Biochemist: The target is a bacterial protein with a polymerase nucleotidyl transferase domain: MEKARIELPKDKIADFCKKWKVQEFALFGSVLRDDFMPESDVDVLVDFEPDARRSLLDIGTMVDDLQKIFGREVDLLTRKAVEQSRNYIRRKEILSSIEVVYVA

The starting antibody Fv, numbered sequentially along each chain, is: VH: DVQLKQSGPGLVQPSQSLSITCTVSGFSLTDYIVHWVRQSPGKGLEWLGVIRTGGSTRYNAAFISRLTISKDNSKSQVFFKMNSLQANDTGIYYCGRQNEHIAMDYWGQGTSVTVSS VL: DIQMTQTTSSLSASLGDRVTISCRASQDVYIYLNWYQQKPDGTVKLLIYYAIRLESGVPSRFSGSGSGTDYSLTISNLEQEDIATYFCQQRLGSQRTFGGGTKLEIK

Structure prediction before any mutation:
């Protein structure tokens, strides 16, 4: 059962994941909750294929791509960055409350 | 060329309201989000709020009880109103456009506001 | 709320120097950090977005670095026009917050 509070452009998401070698694409945050508003940001968590390497410049370009896909502000986090975060409360909150939209 | 031009009073008495109009040119308010930021001696730069392309707003929690942001797309104007001003509201108030990278790429010239004690 | 701290409020340097301005976030802000320049006349310009991306028209002597909670703006080969106050700003949370600013002066 899909929890997202927006209609998902699944074909565009799949194309994005193929382009960037994303093996898992998930939503988190307010888009999955009742407090989501029509112009709210969309929070996205991605996990890369094992052999993919991504620079900070790549991540910025990925954010630009996603904002075109969703037509709104997107906060993109990578699983690696979340798992390396010193904010343990937020790390747990994100990782325990996701909706997977795409799996390679 | 993108411009944000601000107008409004420079001197306000305590407990009165501040109104600033930000008139934009070179872009449409239906395409770009506008933020308000102020600069004060005590708190530096503070984000006050935003009005989005569809008209929804979000405010800094410290100001939500006395701040209203609105706009008129056809006039290319964004309106800022803050009630119950006190001396510590003295500062420079800016409007600014958010670009596609979620940063304020163009700022208004600023409106200097003095709240007399 | 995410607090942004610039512990150095004022900095003096000579023309041609390499200057680094630091910014610390109270929690991870990832790439969602901007740098702004405020000239003495009050004019504000965007310098850096996504922590490291140089805004169009900004001289290449400016660069951004950092991740997590620690970020830096570097100005190589300092010029007279770089006299300004520099602010970091996070845009990860629903609230935007700025650092306290670092005023750069040429000695």

How does it sit?

Structural biologist: All the structures and effects here come from a computational model, so they are plausible but untested. The light chain covers the target's helical stretch from L56 to D64 and its strand around D75, while the heavy chain reaches target E39, Q67 and E73. Light R91 and R96 form salt bridges with target D75 and E73, respectively.

Biochemist: What happens with light I31Y, R91G and L92W?

Structural biologist: The variant is expected to be a much weaker binder. Light I31 originally rests against target I59, and light L92 only grazes the surface. Glycine cannot replace light R91's salt bridge, and two bulky rings may crowd the interface, but the model finds no reliable arrangement to inspect.

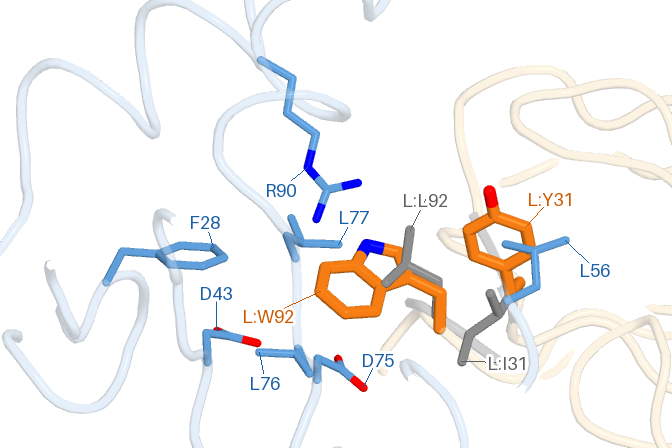
Light L92W and I31Y overlaid on the earlier pose near target L56, D75 and L77, with old side chains gray, new ones orange and target residues blue. These views use one predicted model apiece and draw its polar contacts as dashes; the text counts only contacts that most of the models share.

Biochemist: And light Y50F with R53Y?

Structural biologist: That pair is predicted to be very harmful. In CDR-L2, light Y50 hydrogen-bonds to target D64, and light R53 to target T61 and the L57 backbone. Phenylalanine lacks the hydroxyl for the first bond, which may matter, though the variant's placement is uncertain.

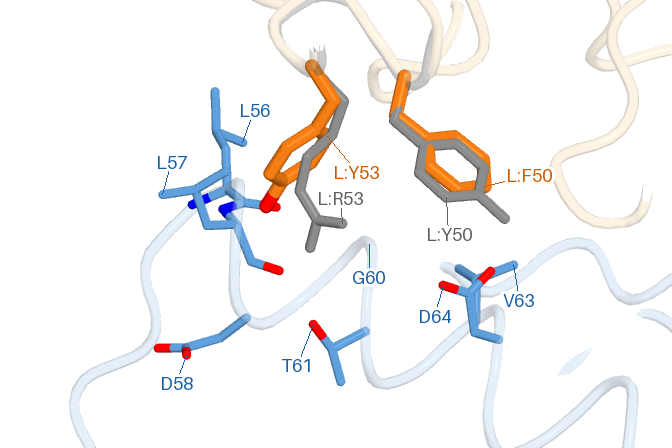
Light R53Y and Y50F overlaid on the earlier pose near target L57, T61 and D64.

Biochemist: What about heavy I33V with light R53Q?

Structural biologist: A much weaker binder is expected, with no dependable pose. Heavy I33 only brushes target E73, so I suspect the light-chain glutamine, which is shorter than arginine and uncharged.

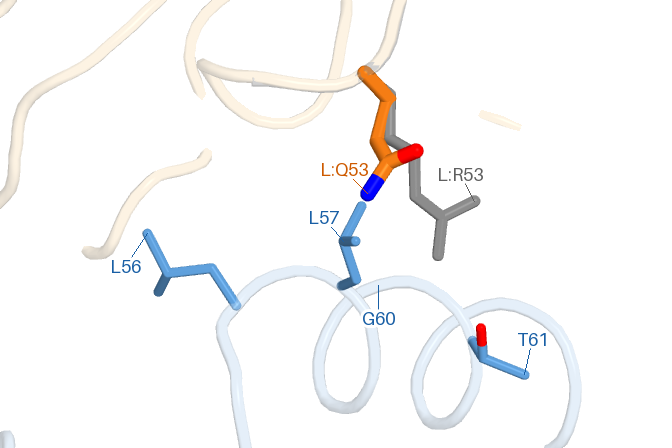
Light R53Q overlaid on the earlier pose near target L57 and T61.

Biochemist: How do heavy I102L and light Y30L fare?

Structural biologist: They are predicted to be harmless, but no help. Each leucine keeps its predecessor's partners: target Q67 and E73 for heavy 102, and target L77 and A81 for light 30. Nonpolar bulk seems sufficient there. The starting design remains the current lead.

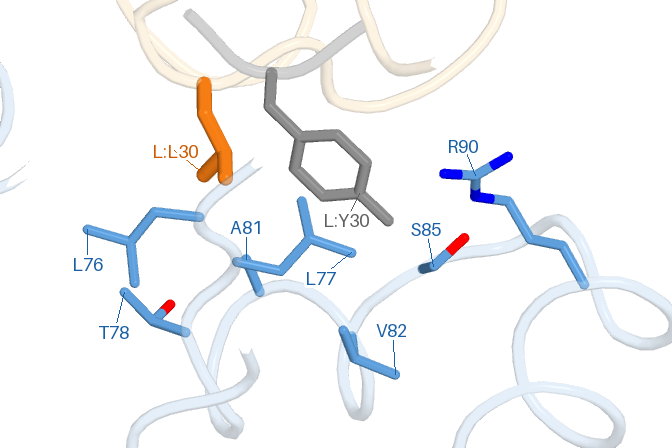
Light Y30L beside target L77 and A81.

Biochemist: What of heavy S56Y with light D28E?

Structural biologist: This is expected to be a much stronger binder, and it becomes the current lead. In CDR-L1, the longer glutamate keeps the hydrogen bond to target S85 and also reaches the R86 backbone. Heavy Y56 trades hydrogen bonds to target E39 for packing against M37 and E39, while heavy R52 gains a salt bridge to target E73. Neither mutation can take sole credit.

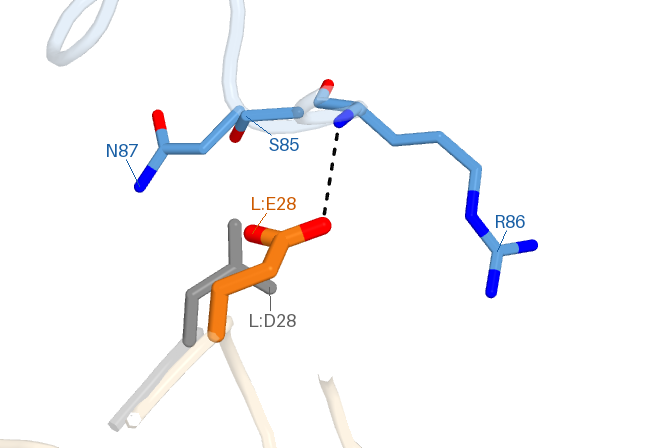
Light D28E beside target S85, R86 and N87.

Biochemist: On that background, what do light Y32F, I52L and G93A do?

Structural biologist: Together they are predicted to be very harmful. In the current lead, light Y32 hydrogen-bonds to the target L76 backbone, light I52 lies against target L56 and L57, and light G93's backbone bonds to target D75. Losing a hydroxyl or adding a methyl could upset a close fit, but no trustworthy pose emerges to show it.

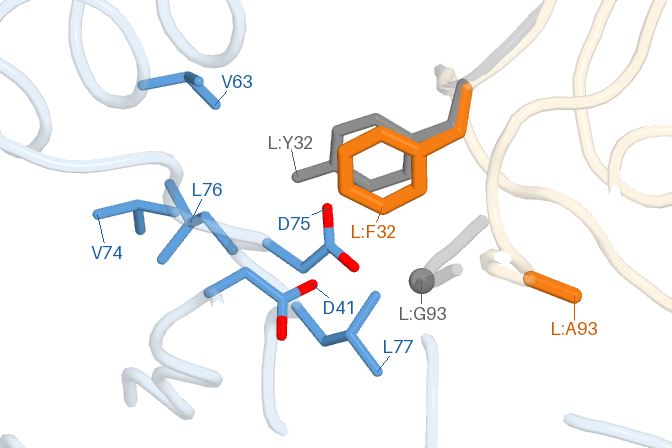
Light Y32F and G93A overlaid on the earlier pose near target D75 and L76.

Biochemist: And light R53Y paired with L92V?

Structural biologist: Expect a much weaker binder from the prediction. The tyrosine preserves light R53's hydrogen bonds to target L57 and T61, while the valine makes no lasting contact and light Y32 slips off target V63. These modest shifts don't fully explain the drop.

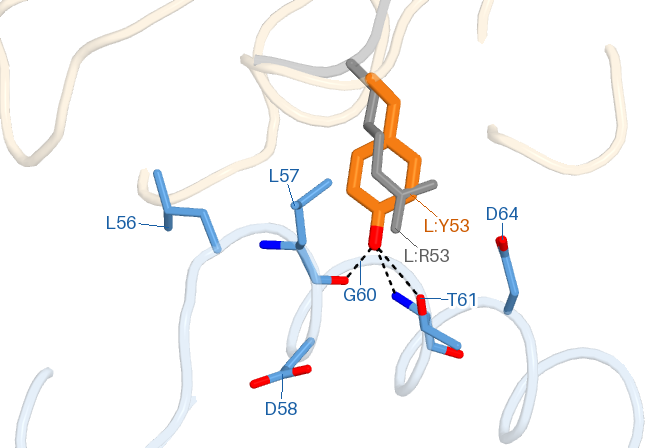
Light R53Y beside target L57, G60 and T61.

Biochemist: What about light Y30L with R91K?

Structural biologist: The combination is predicted to be very harmful. The lysine forms salt bridges with target D41, E73 and D75, but light L30 loses target A81 and light E28 lets go of target S85. Since light Y30L was tolerated earlier, the lysine may be shifting the fit. Extra salt bridges don't guarantee a gain.

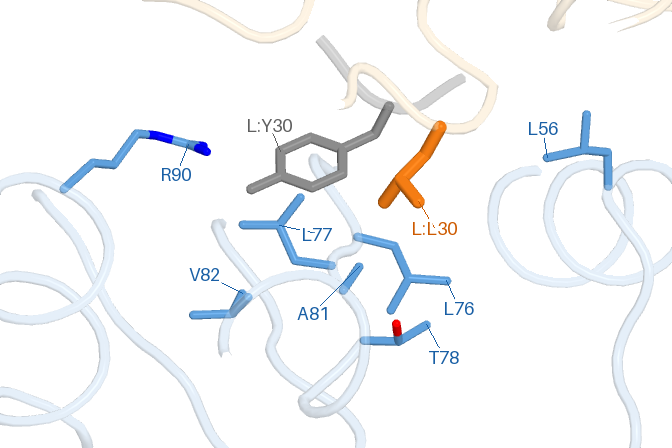
Light Y30L near target L77 and A81.

Biochemist: How about heavy Y56W and light Y50K?

Structural biologist: Here the variant is expected to be a far weaker binder, and its position is unresolved. Lysine might pair with target D64, but it gives up the flat ring that light Y50 lays across target G60 and V63. The larger tryptophan near target E39 could also contribute.

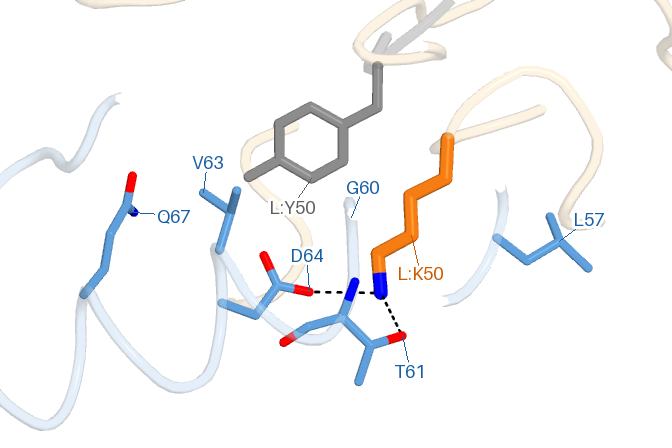
Light Y50K near target G60, V63 and D64.

Biochemist: And light Y30R, R91F and L92R?

Structural biologist: They are predicted to be very harmful, leaving no convincing pose. The likely trouble is mismatched chemistry: a charge goes where light Y30 meets nonpolar target L77 and A81, and a neutral ring replaces the partner of target D75.

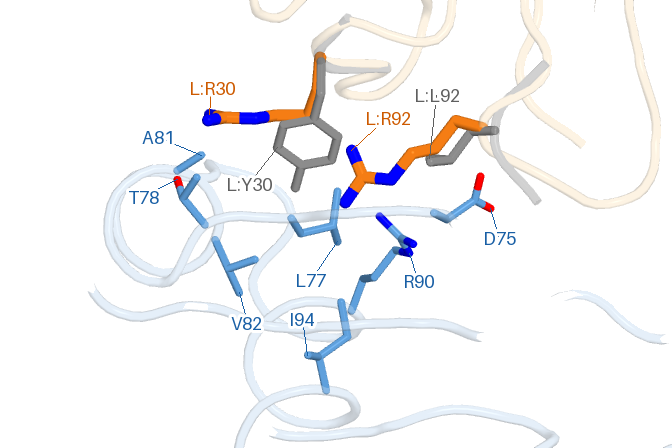
Light Y30R and L92R overlaid on the earlier pose near target D75, L77 and R90.

Biochemist: What do heavy R52A and Y56L do?

Structural biologist: They are expected to give a much weaker binder. Both CDR-H2 positions still touch target E39, but alanine loses the salt bridge to target E73. This acidic region probably favors a positive charge at heavy 52.

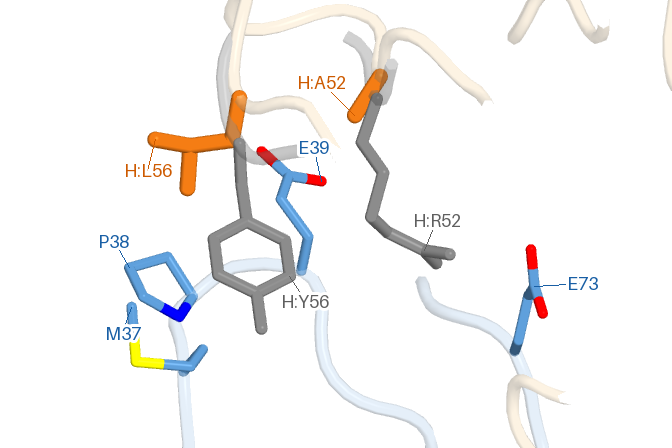
Heavy Y56L and R52A near target P38, E39 and E73.

Biochemist: What about light Y30F with R53N?

Structural biologist: This pair is predicted to be harmful. Phenylalanine retains the packing on target L77 and A81, whereas the short asparagine hardly reaches target L57 and loses light R53's hydrogen bonds. That loss is the likelier cause.

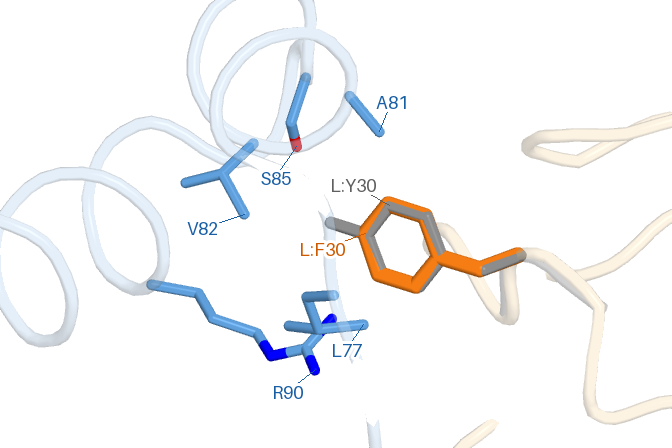
Light Y30F beside target L77 and A81.

Biochemist: And heavy I102S with light Y30F and L92F?

Structural biologist: That is expected to be a stronger binder, and it takes over as the current lead. In CDR-H3, serine adds hydrogen bonds to target Q67 and E73, polar residues against which isoleucine could only pack. Light F92 settles onto target D75 and L77, filling space leucine apparently left open, and light F30 keeps its contacts. Heavy R52 also switches its salt bridge from target E73 to D41. The three mutations' shares can't be separated.

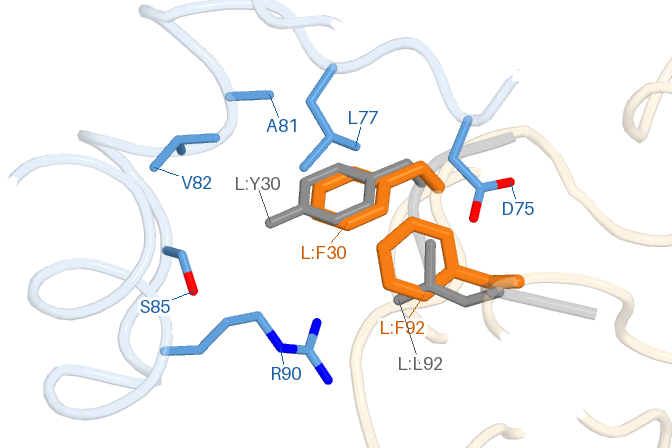
Light Y30F and L92F near target D75, L77, A81 and R90.

Biochemist: From there, what about heavy G55I with light F30V and G93L?

Structural biologist: The set is predicted to be very harmful. Valine seems too short to hold target L77 and A81. Light L93 touches target R90 but loses glycine's backbone bond to target D75, and heavy I55 finds no steady partner.

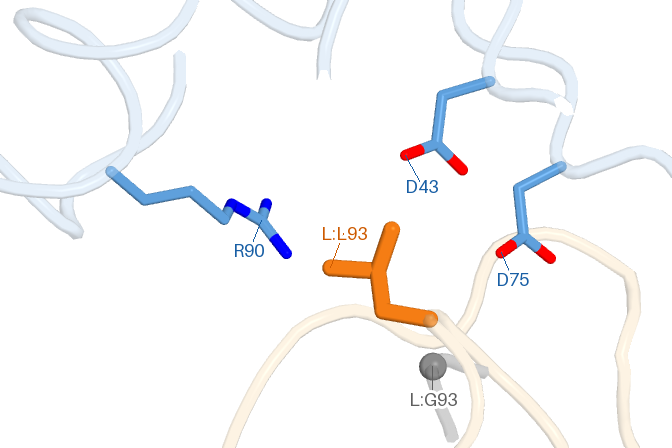
Light G93L near target D43, D75 and R90.

Biochemist: And heavy R52K with Y56S?

Structural biologist: A stronger binder is expected, so this becomes the current lead. Lysine keeps the salt bridge to target D41, and serine restores the original hydrogen bonds to target E39. Heavy T53 now also bonds to target E39, and heavy R58 pairs with target D41. Smaller side chains may let the loop settle closer. The serine's return suggests, without proving, that light D28E drove the earlier gain.

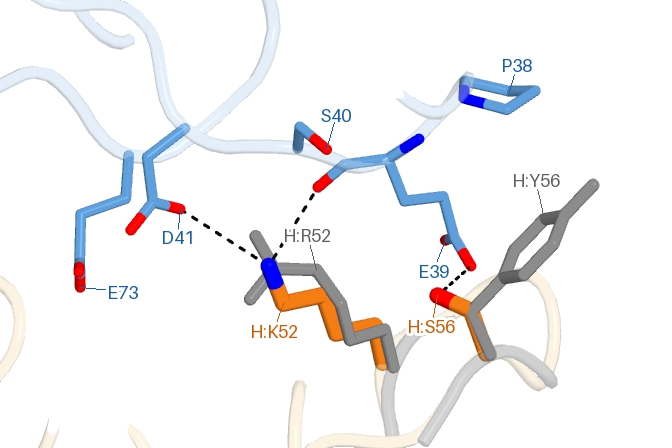
Heavy R52K and Y56S near target E39 and D41.

Biochemist: Which design comes out best overall?

Structural biologist: That last one, carrying heavy R52K and I102S with light D28E, Y30F and L92F. It has a confidently modelled interface and is expected to be a much stronger binder than the start: VH: DVQLKQSGPGLVQPSQSLSITCTVSGFSLTDYIVHWVRQSPGKGLEWLGVIKTGGSTRYNAAFISRLTISKDNSKSQVFFKMNSLQANDTGIYYCGRQNEHSAMDYWGQGTSVTVSS VL: DIQMTQTTSSLSASLGDRVTISCRASQEVFIYLNWYQQKPDGTVKLLIYYAIRLESGVPSRFSGSGSGTDYSLTISNLEQEDIATYFCQQRFGSQRTFGGGTKLEIK

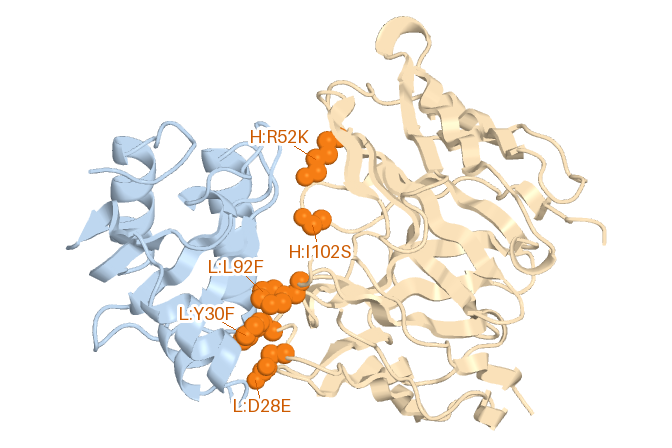
The whole final complex, with the target pale blue, the binder pale orange and side chains that differ from the start as orange spheres.

Biochemist: So what does this target want?

Structural biologist: The predictions favor positive charges facing its acidic residues: lysine at heavy 52 and arginine at heavy 58 for target D41, and arginines at light 91 and 96 for target E73 and D75. Serines at heavy 56 and 102 supply hydrogen bonds, glutamate at light 28 reaches the target's S85 loop, and phenylalanines at light 30 and 92 cover target L77.

They also favor keeping light Y32, Y50, R53, R91 and G93, since every variant replacing one fares worse, although always alongside other mutations. Avoid a small or charged side chain at light 30, and avoid removing the charge at heavy 52.